Researcher: A proline on a short helix sits in the middle of this site on a GCN5-related N-acetyltransferase from Blastopirellula.

The target sequence is: MSIRQVAALSEAQLVELTTLFQDLWWTPGRQLDGVRIAVENSSLVIGLVDDAAGDRLIGFCRVLTDYVYRAMLHDVVVDPAYRGQQLGRRLMDAVIEHPRLQNVDTITLACSADMIPFYRQFDFDQQESEIFTLRRKKIA

The starting minibinder, of 68 residues, is: SDDDDANDEGYSPEEQLAREGLRALRRAARAGSPAARPMVAALYFYIKANGNEEEMRRLEEIVSDYFQ

Modelled complex:
Amino acid sequence: MSIRQVAALSEAQLVELTTLFQDLWWTPGRQLDGVRIAVENSSLVIGLVDDAAGDRLIGFCRVLTDYVYRAMLHDVVVDPAYRGQQLGRRLMDAVIEHPRLQNVDTITLACSADMIPFYRQFDFDQQESEIFTLRRKKIA
Amino acid sequence: SDDDDANDEGYSPEEQLAREGLRALRRAARAGSPAARPMVAALYFYIKANGNEEEMRRLEEIVSDYFQ
Repeated sequence: MSIRQVAALSEAQLVELTTLFQDLWWTPGRQLDGVRIAVENSSLVIGLVDDAAGDRLIGFCRVLTDYVYRAMLHDVVVDPAYRGQQLGRRLMDAVIEHPRLQNVDTITLACSADMIPFYRQFDFDQQESEIFTLRRKKIA
Repeated sequence: SDDDDANDEGYSPEEQLAREGLRALRRAARAGSPAARPMVAALYFYIKANGNEEEMRRLEEIVSDYFQ
């Protein structure tokens, strides 16, 4: 088994990513056209592909950043069939060690409570602060 | 994994409950139960408030082993 890291996705891999998103609570209903736009407008893309399975996309995340003050880590996903192979760790290591992120003041992410223990291993934790995050939702 | 290695003697009631919860979570995760993810969330908040660093590390391990 040979797993390779890529910095861009092929059209086939965008389709595979769209399929992976259907099983996630925060991304159900994402369409290929939207996924393509989101990936194309990301500052950094990290994909993991399985060479033995025709470069099938098995792990993914993307980063939005100004390269100075803030980076936002989005859409960390691992193919369920490949769980237990430390691919989530491999994605996080690629983010944390990324040469272009070494001078950024903060990296942030949002996750469900059940994923907090995973991200704590990489020194992510809830910030105690008087600063609050507010959301404005698009009304259907 | 070997839940019979767990020994609750000498632990506070809070630690004992956390350890029992971690064992139950590992079984649920192995079985692919949809209850496993809510259990992680509940144990995270419990251990953060009442448990210790060893229990938190065990929770982190389970999440890495079964959910990533």

Modeller: Every structure and binding effect we discuss is a computational prediction, not a measurement. The binder's second and third helices gather around that proline, target Pro117. Each candidate mutates the parent, the best binder so far.

Researcher: Should leucine 59 to isoleucine be considered a downgrade from the parent?

Modeller: Yes, a large predicted downgrade. Leu59, in the binder's third helix, rests against target Pro117, whereas the mutant has no reliable placement. Branching nearer the backbone may spoil that fit.

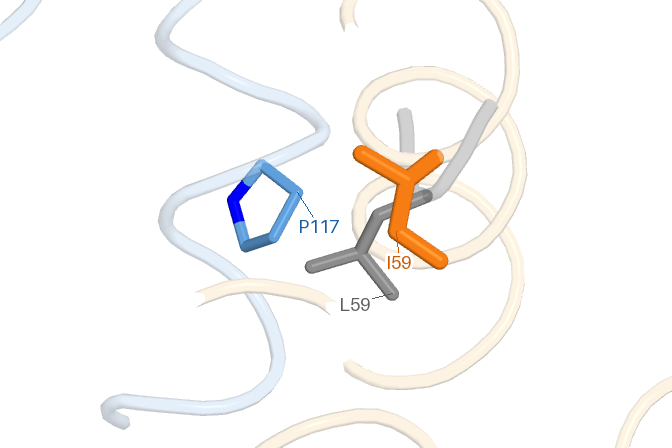
Leucine 59 to isoleucine is overlaid on the parent's pose, with the old side chain gray, the new one orange and target Pro117 blue. These views use one predicted model apiece and draw its polar contacts as dashes; a bond that most other predictions lack is treated as absent in the text.

Researcher: Would arginine 37 to asparagine, with valine 40 to tyrosine, be a gain or a loss?

Modeller: A large predicted loss. In the parent's second helix, Arg37 forms a salt bridge with target Asp114, while Val40 touches target Asp114 and Pro117. No convincing complex emerges, and either lost charge or added bulk could be responsible.

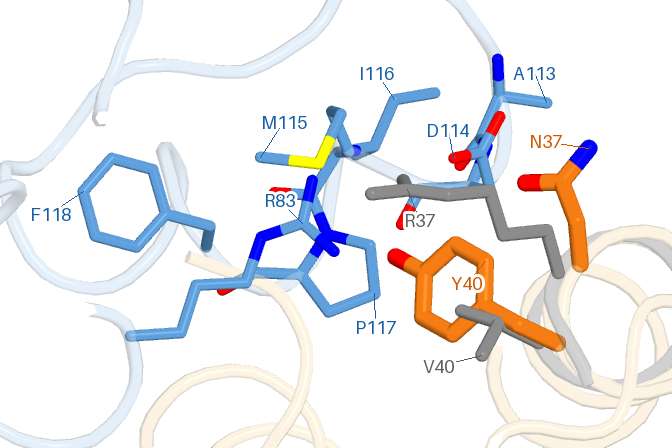
Arginine 37 to asparagine and valine 40 to tyrosine are overlaid on the parent's pose near target Asp114 and Pro117.

Researcher: Predict the consequence of glutamate 60 to tyrosine plus glutamine 68 to aspartate.

Modeller: Probably much weaker engagement. Binder Glu60 pairs with target Arg120, and the binder's terminal Gln68 lies against target Met115 and Phe118. The mutant's placement is uncertain. Losing the salt bridge could hurt, as could putting a charge beside nonpolar groups.

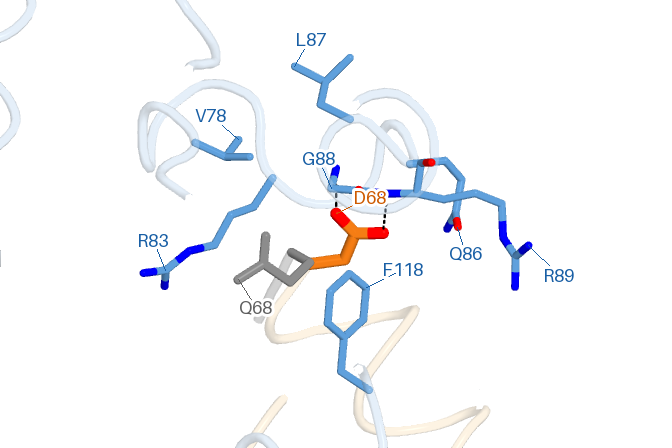
Glutamine 68 to aspartate is shown near target Val78, Arg83 and Phe118.

Researcher: What does aspartate 65 to serine do to binding?

Modeller: It sharply weakens predicted binding. Asp65, in the binder's third helix, only grazes target Gly84 and Gln86, yet the mutant finds no dependable position. The contacts don't explain this.

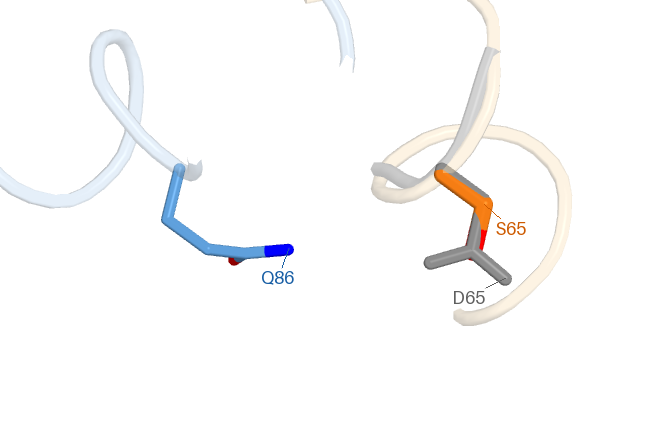
Aspartate 65 to serine is overlaid on the parent's pose beside target Gln86.

Researcher: Is phenylalanine 67 to tryptophan bad news?

Modeller: No, the prediction is about neutral, so the parent stays. Phe67, at the end of the binder's third helix, just brushes target Arg83, and the larger ring makes no lasting contact.

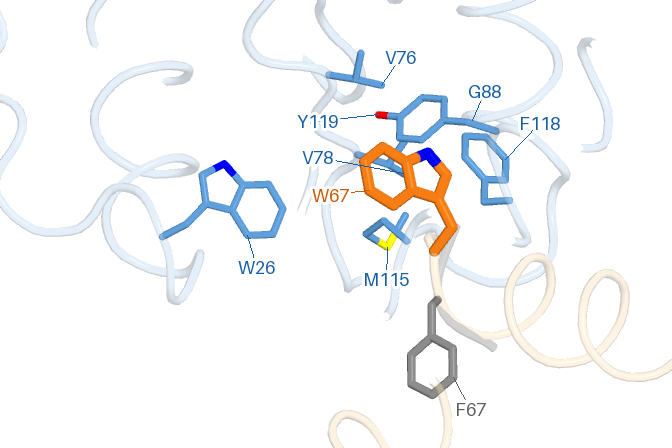
Phenylalanine 67 to tryptophan is shown with target Val78, Met115 and Phe118.

Researcher: If tyrosine 44 to arginine were the only difference, would binding remain the same?

Modeller: No, it is expected to fall steeply. Tyr44, in the binder's second helix, covers target Ile116 and Pro117. Arginine leaves the docking unresolved, perhaps because a flexible, charged chain replaces a ring poorly on this nonpolar surface.

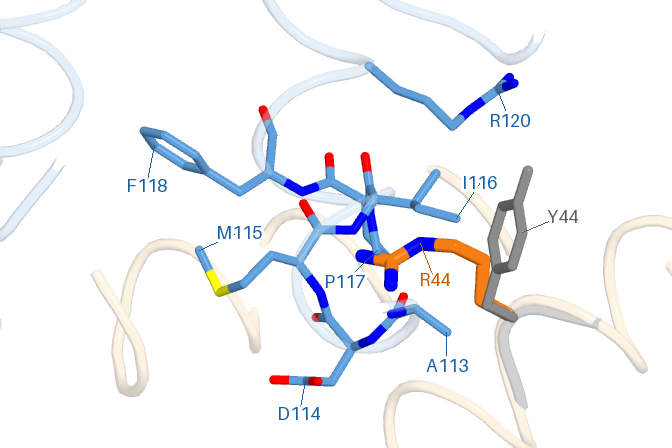
Tyrosine 44 to arginine is overlaid on the parent's pose near target Ile116 and Pro117.

Researcher: Is tyrosine 44 to isoleucine, with glutamate 60 to glutamine, a downgrade?

Modeller: Yes, a large predicted one, without a trustworthy complex. The binder gives up both the ring over target Pro117 and the charge facing target Arg120, so their effects can't be separated.

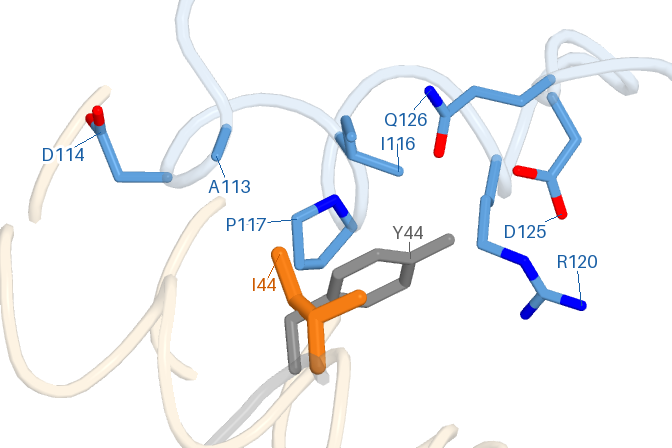
Tyrosine 44 to isoleucine is shown with target Ile116, Pro117 and Arg120.

Researcher: Would valine 63 to tryptophan be a gain or a loss?

Modeller: A heavy computed loss. Val63, in the binder's third helix, nestles against target Met115, Pro117 and Phe118. The mutant has no clear placement, and tryptophan is probably too large for that space.

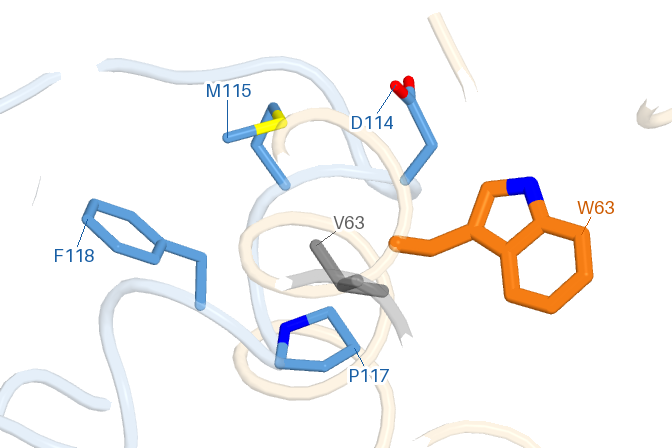
Valine 63 to tryptophan is overlaid on the parent's pose against target Met115, Pro117 and Phe118.

Researcher: What do you predict for glutamate 60 to tryptophan?

Modeller: Probably far weaker engagement. From the binder's third helix, Glu60 touches target Pro117 and Gln121 while pairing with target Arg120. Changing it alone unsettles the complex, though lost charge and extra bulk both remain plausible causes.

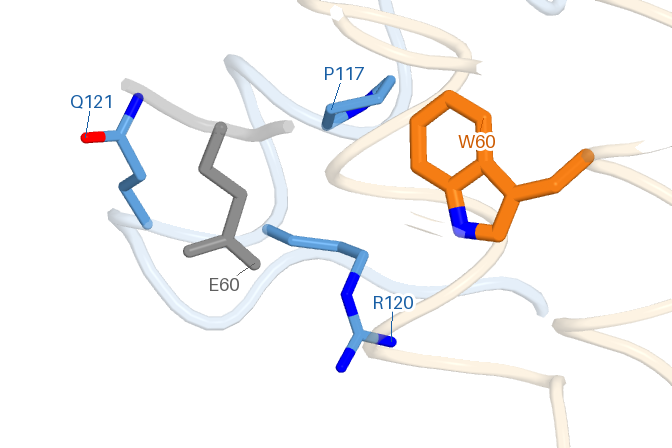
Glutamate 60 to tryptophan is overlaid on the parent's pose near target Pro117, Arg120 and Gln121.

Researcher: What do arginine 37 to lysine and aspartate 65 to leucine do together?

Modeller: They greatly weaken modelled binding and leave the placement in doubt. Lysine keeps the charge that pairs with target Asp114, but has less reach. The earlier serine result makes losing binder Asp65 a suspect, without proving it responsible here.

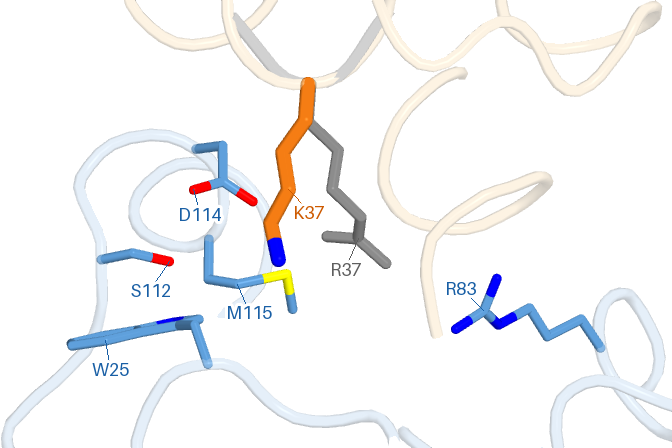
Arginine 37 to lysine is overlaid on the parent's pose near target Arg83 and Asp114.

Researcher: Is serine 64 to asparagine bad news?

Modeller: No, good news: predicted binding rises, and this candidate becomes the parent. Both side chains hydrogen-bond from the binder's third helix to target Gln121, but the longer amide may offer better geometry. Binder Glu60 also gains close contact with its salt-bridge partner, target Arg120.

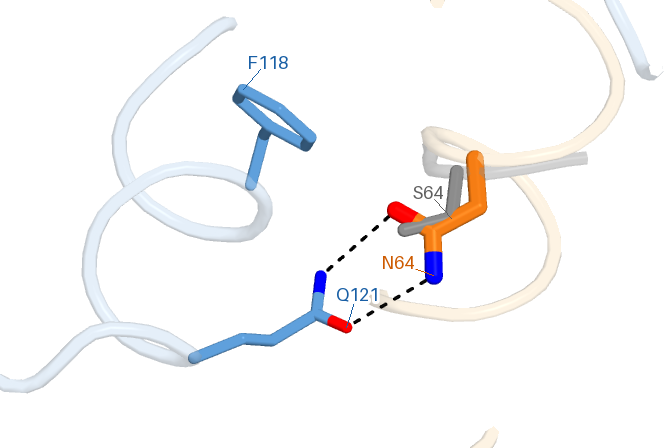
Serine 64 to asparagine is shown beside target Phe118 and Gln121.

Researcher: With arginine 37 to histidine as the only difference, would binding remain the same?

Modeller: Yes, roughly, in the prediction, so arginine stays. Histidine still leans on target Asp114, with a hydrogen bond replacing the salt bridge. Removing a positive charge near target Arg83 may compensate.

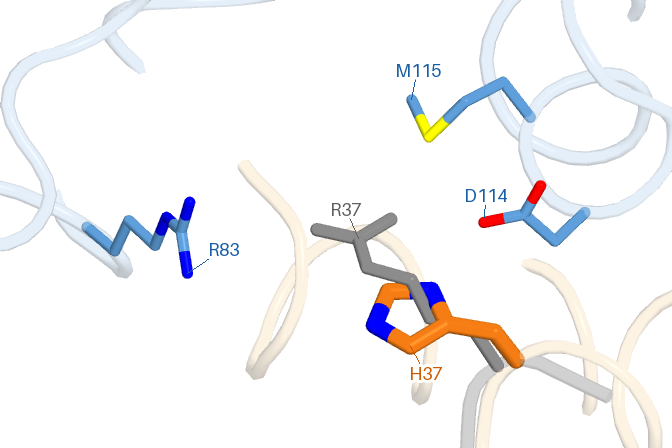
Arginine 37 to histidine is shown with target Arg83, Asp114 and Met115.

Researcher: Should glutamine 68 to histidine count as a downgrade?

Modeller: Yes, a severe predicted downgrade. The parent's Gln68 lies on target Met115 and Phe118, while the mutant can't be placed with confidence. A rigid, polar ring may suit that patch poorly.

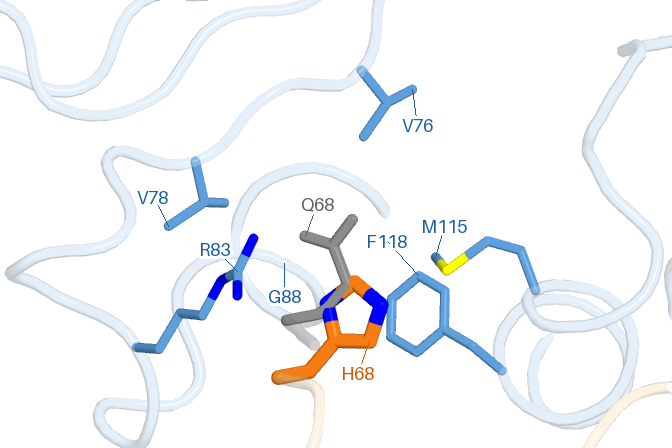
Glutamine 68 to histidine is shown near target Val78, Met115 and Phe118.

Researcher: Would glutamine 68 to isoleucine be a gain or a loss?

Modeller: A large predicted gain, carried forward alongside Asn64. Isoleucine keeps the contacts with target Met115 and Phe118 and reaches target Val78 and Gly88 too. Binder Val63 also regains contact with target Met115. A branched hydrocarbon probably fills this greasy hollow better than an amide.

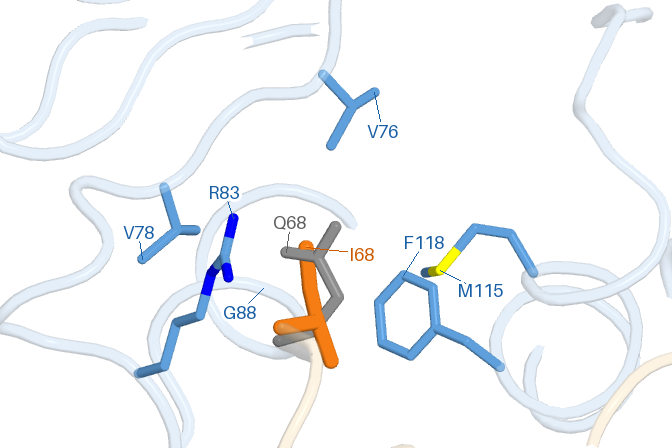
Glutamine 68 to isoleucine is shown among target Val78, Gly88, Met115 and Phe118.

Researcher: Predict the consequence of arginine 37 to histidine in this parent.

Modeller: Probably no change in engagement, and arginine is retained. Histidine again trades the salt bridge to target Asp114 for a hydrogen bond, suggesting that either interaction serves.

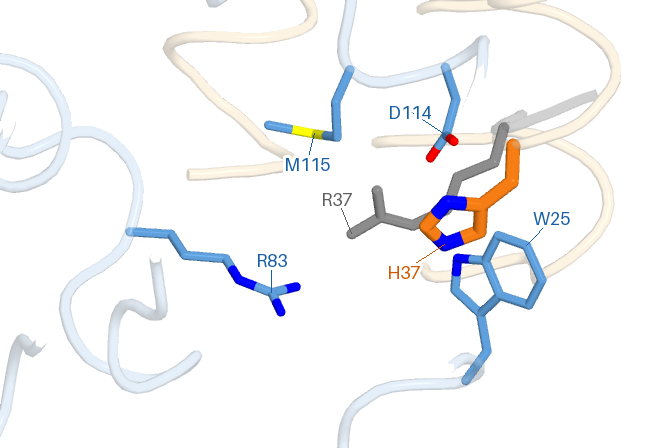
Arginine 37 to histidine is shown near target Trp25, Arg83 and Asp114.

Researcher: What does phenylalanine 45 to aspartate do?

Modeller: Nothing notable: predicted binding holds steady and the parent stays. Phe45, in the binder's second helix, touches target Ala113, while aspartate has no persistent partner. That contact seems to contribute little.

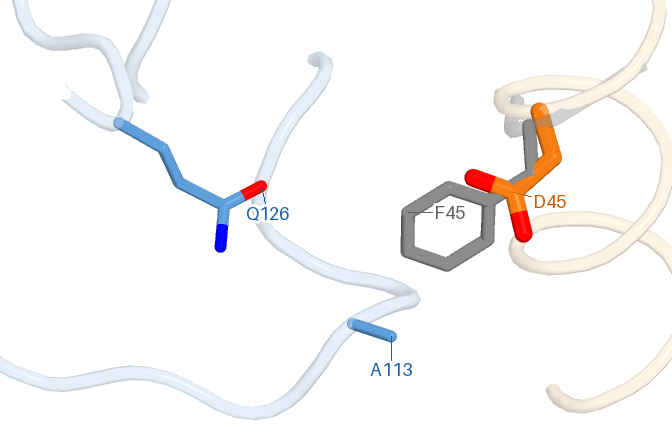
Phenylalanine 45 to aspartate is shown with target Ala113 and Gln126.

Researcher: Is valine 40 to threonine, with glutamate 55 to glutamine, bad news?

Modeller: No, predicted binding improves, and both mutations are kept. Binder Thr40 stays against target Asp114 but loses valine's contact with target Pro117. Position 55, in the binder's third helix, has no regular target contact before or after. Elsewhere, binder Ala41 now meets target Asp114, and binder Phe67 meets target Met115. Threonine's polarity may suit the neighbouring aspartate, but neither mutation can be credited alone.

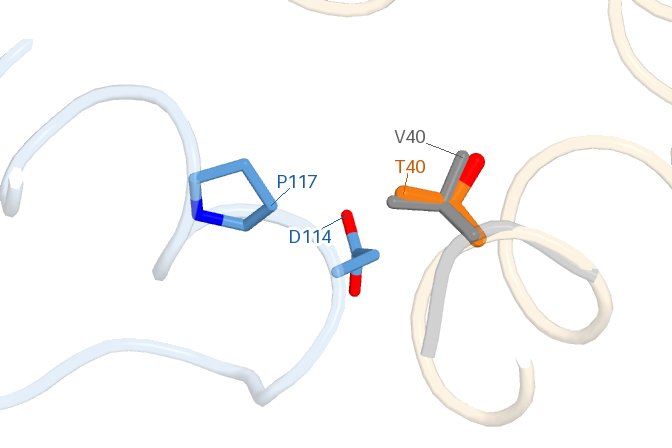
Valine 40 to threonine is shown beside target Asp114 and Pro117.

Researcher: Which design comes out best overall?

Modeller: That last candidate, carrying Thr40, Gln55, Asn64 and Ile68. It is predicted to bind far better than the start, with a confidently modelled interface.

Its sequence is: SDDDDANDEGYSPEEQLAREGLRALRRAARAGSPAARPMTAALYFYIKANGNEEQMRRLEEIVNDYFI

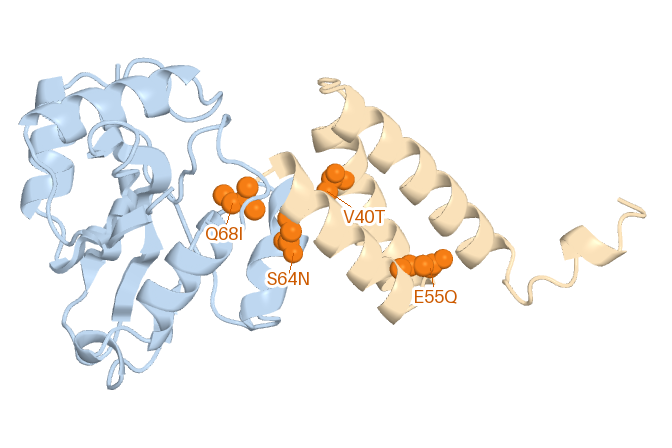
The whole final complex shows the target in pale blue, the binder in pale orange and the side chains that differ from the start as orange spheres.

Researcher: What does this target want from a binder?

Modeller: The predictions favor a close nonpolar fit around target Pro117, supplied by the binder's aromatic Tyr44, Leu59 and compact Val63. They also favor a branched hydrophobic residue at binder position 68, reaching target Val78, Met115 and Phe118.

Around that core, they favor polar partners from the binder: Glu60 for target Arg120, Asn64 for target Gln121, and arginine or histidine at 37 for target Asp114. Binder Thr40 and Gln55 are supported only as a pair, while positions 45 and 67 tolerate the substitutions tried.

They argue against tryptophan at binder positions 60 or 63, isoleucine at 59, arginine at 44 and histidine at 68, and for keeping Asp65 despite its faint contacts.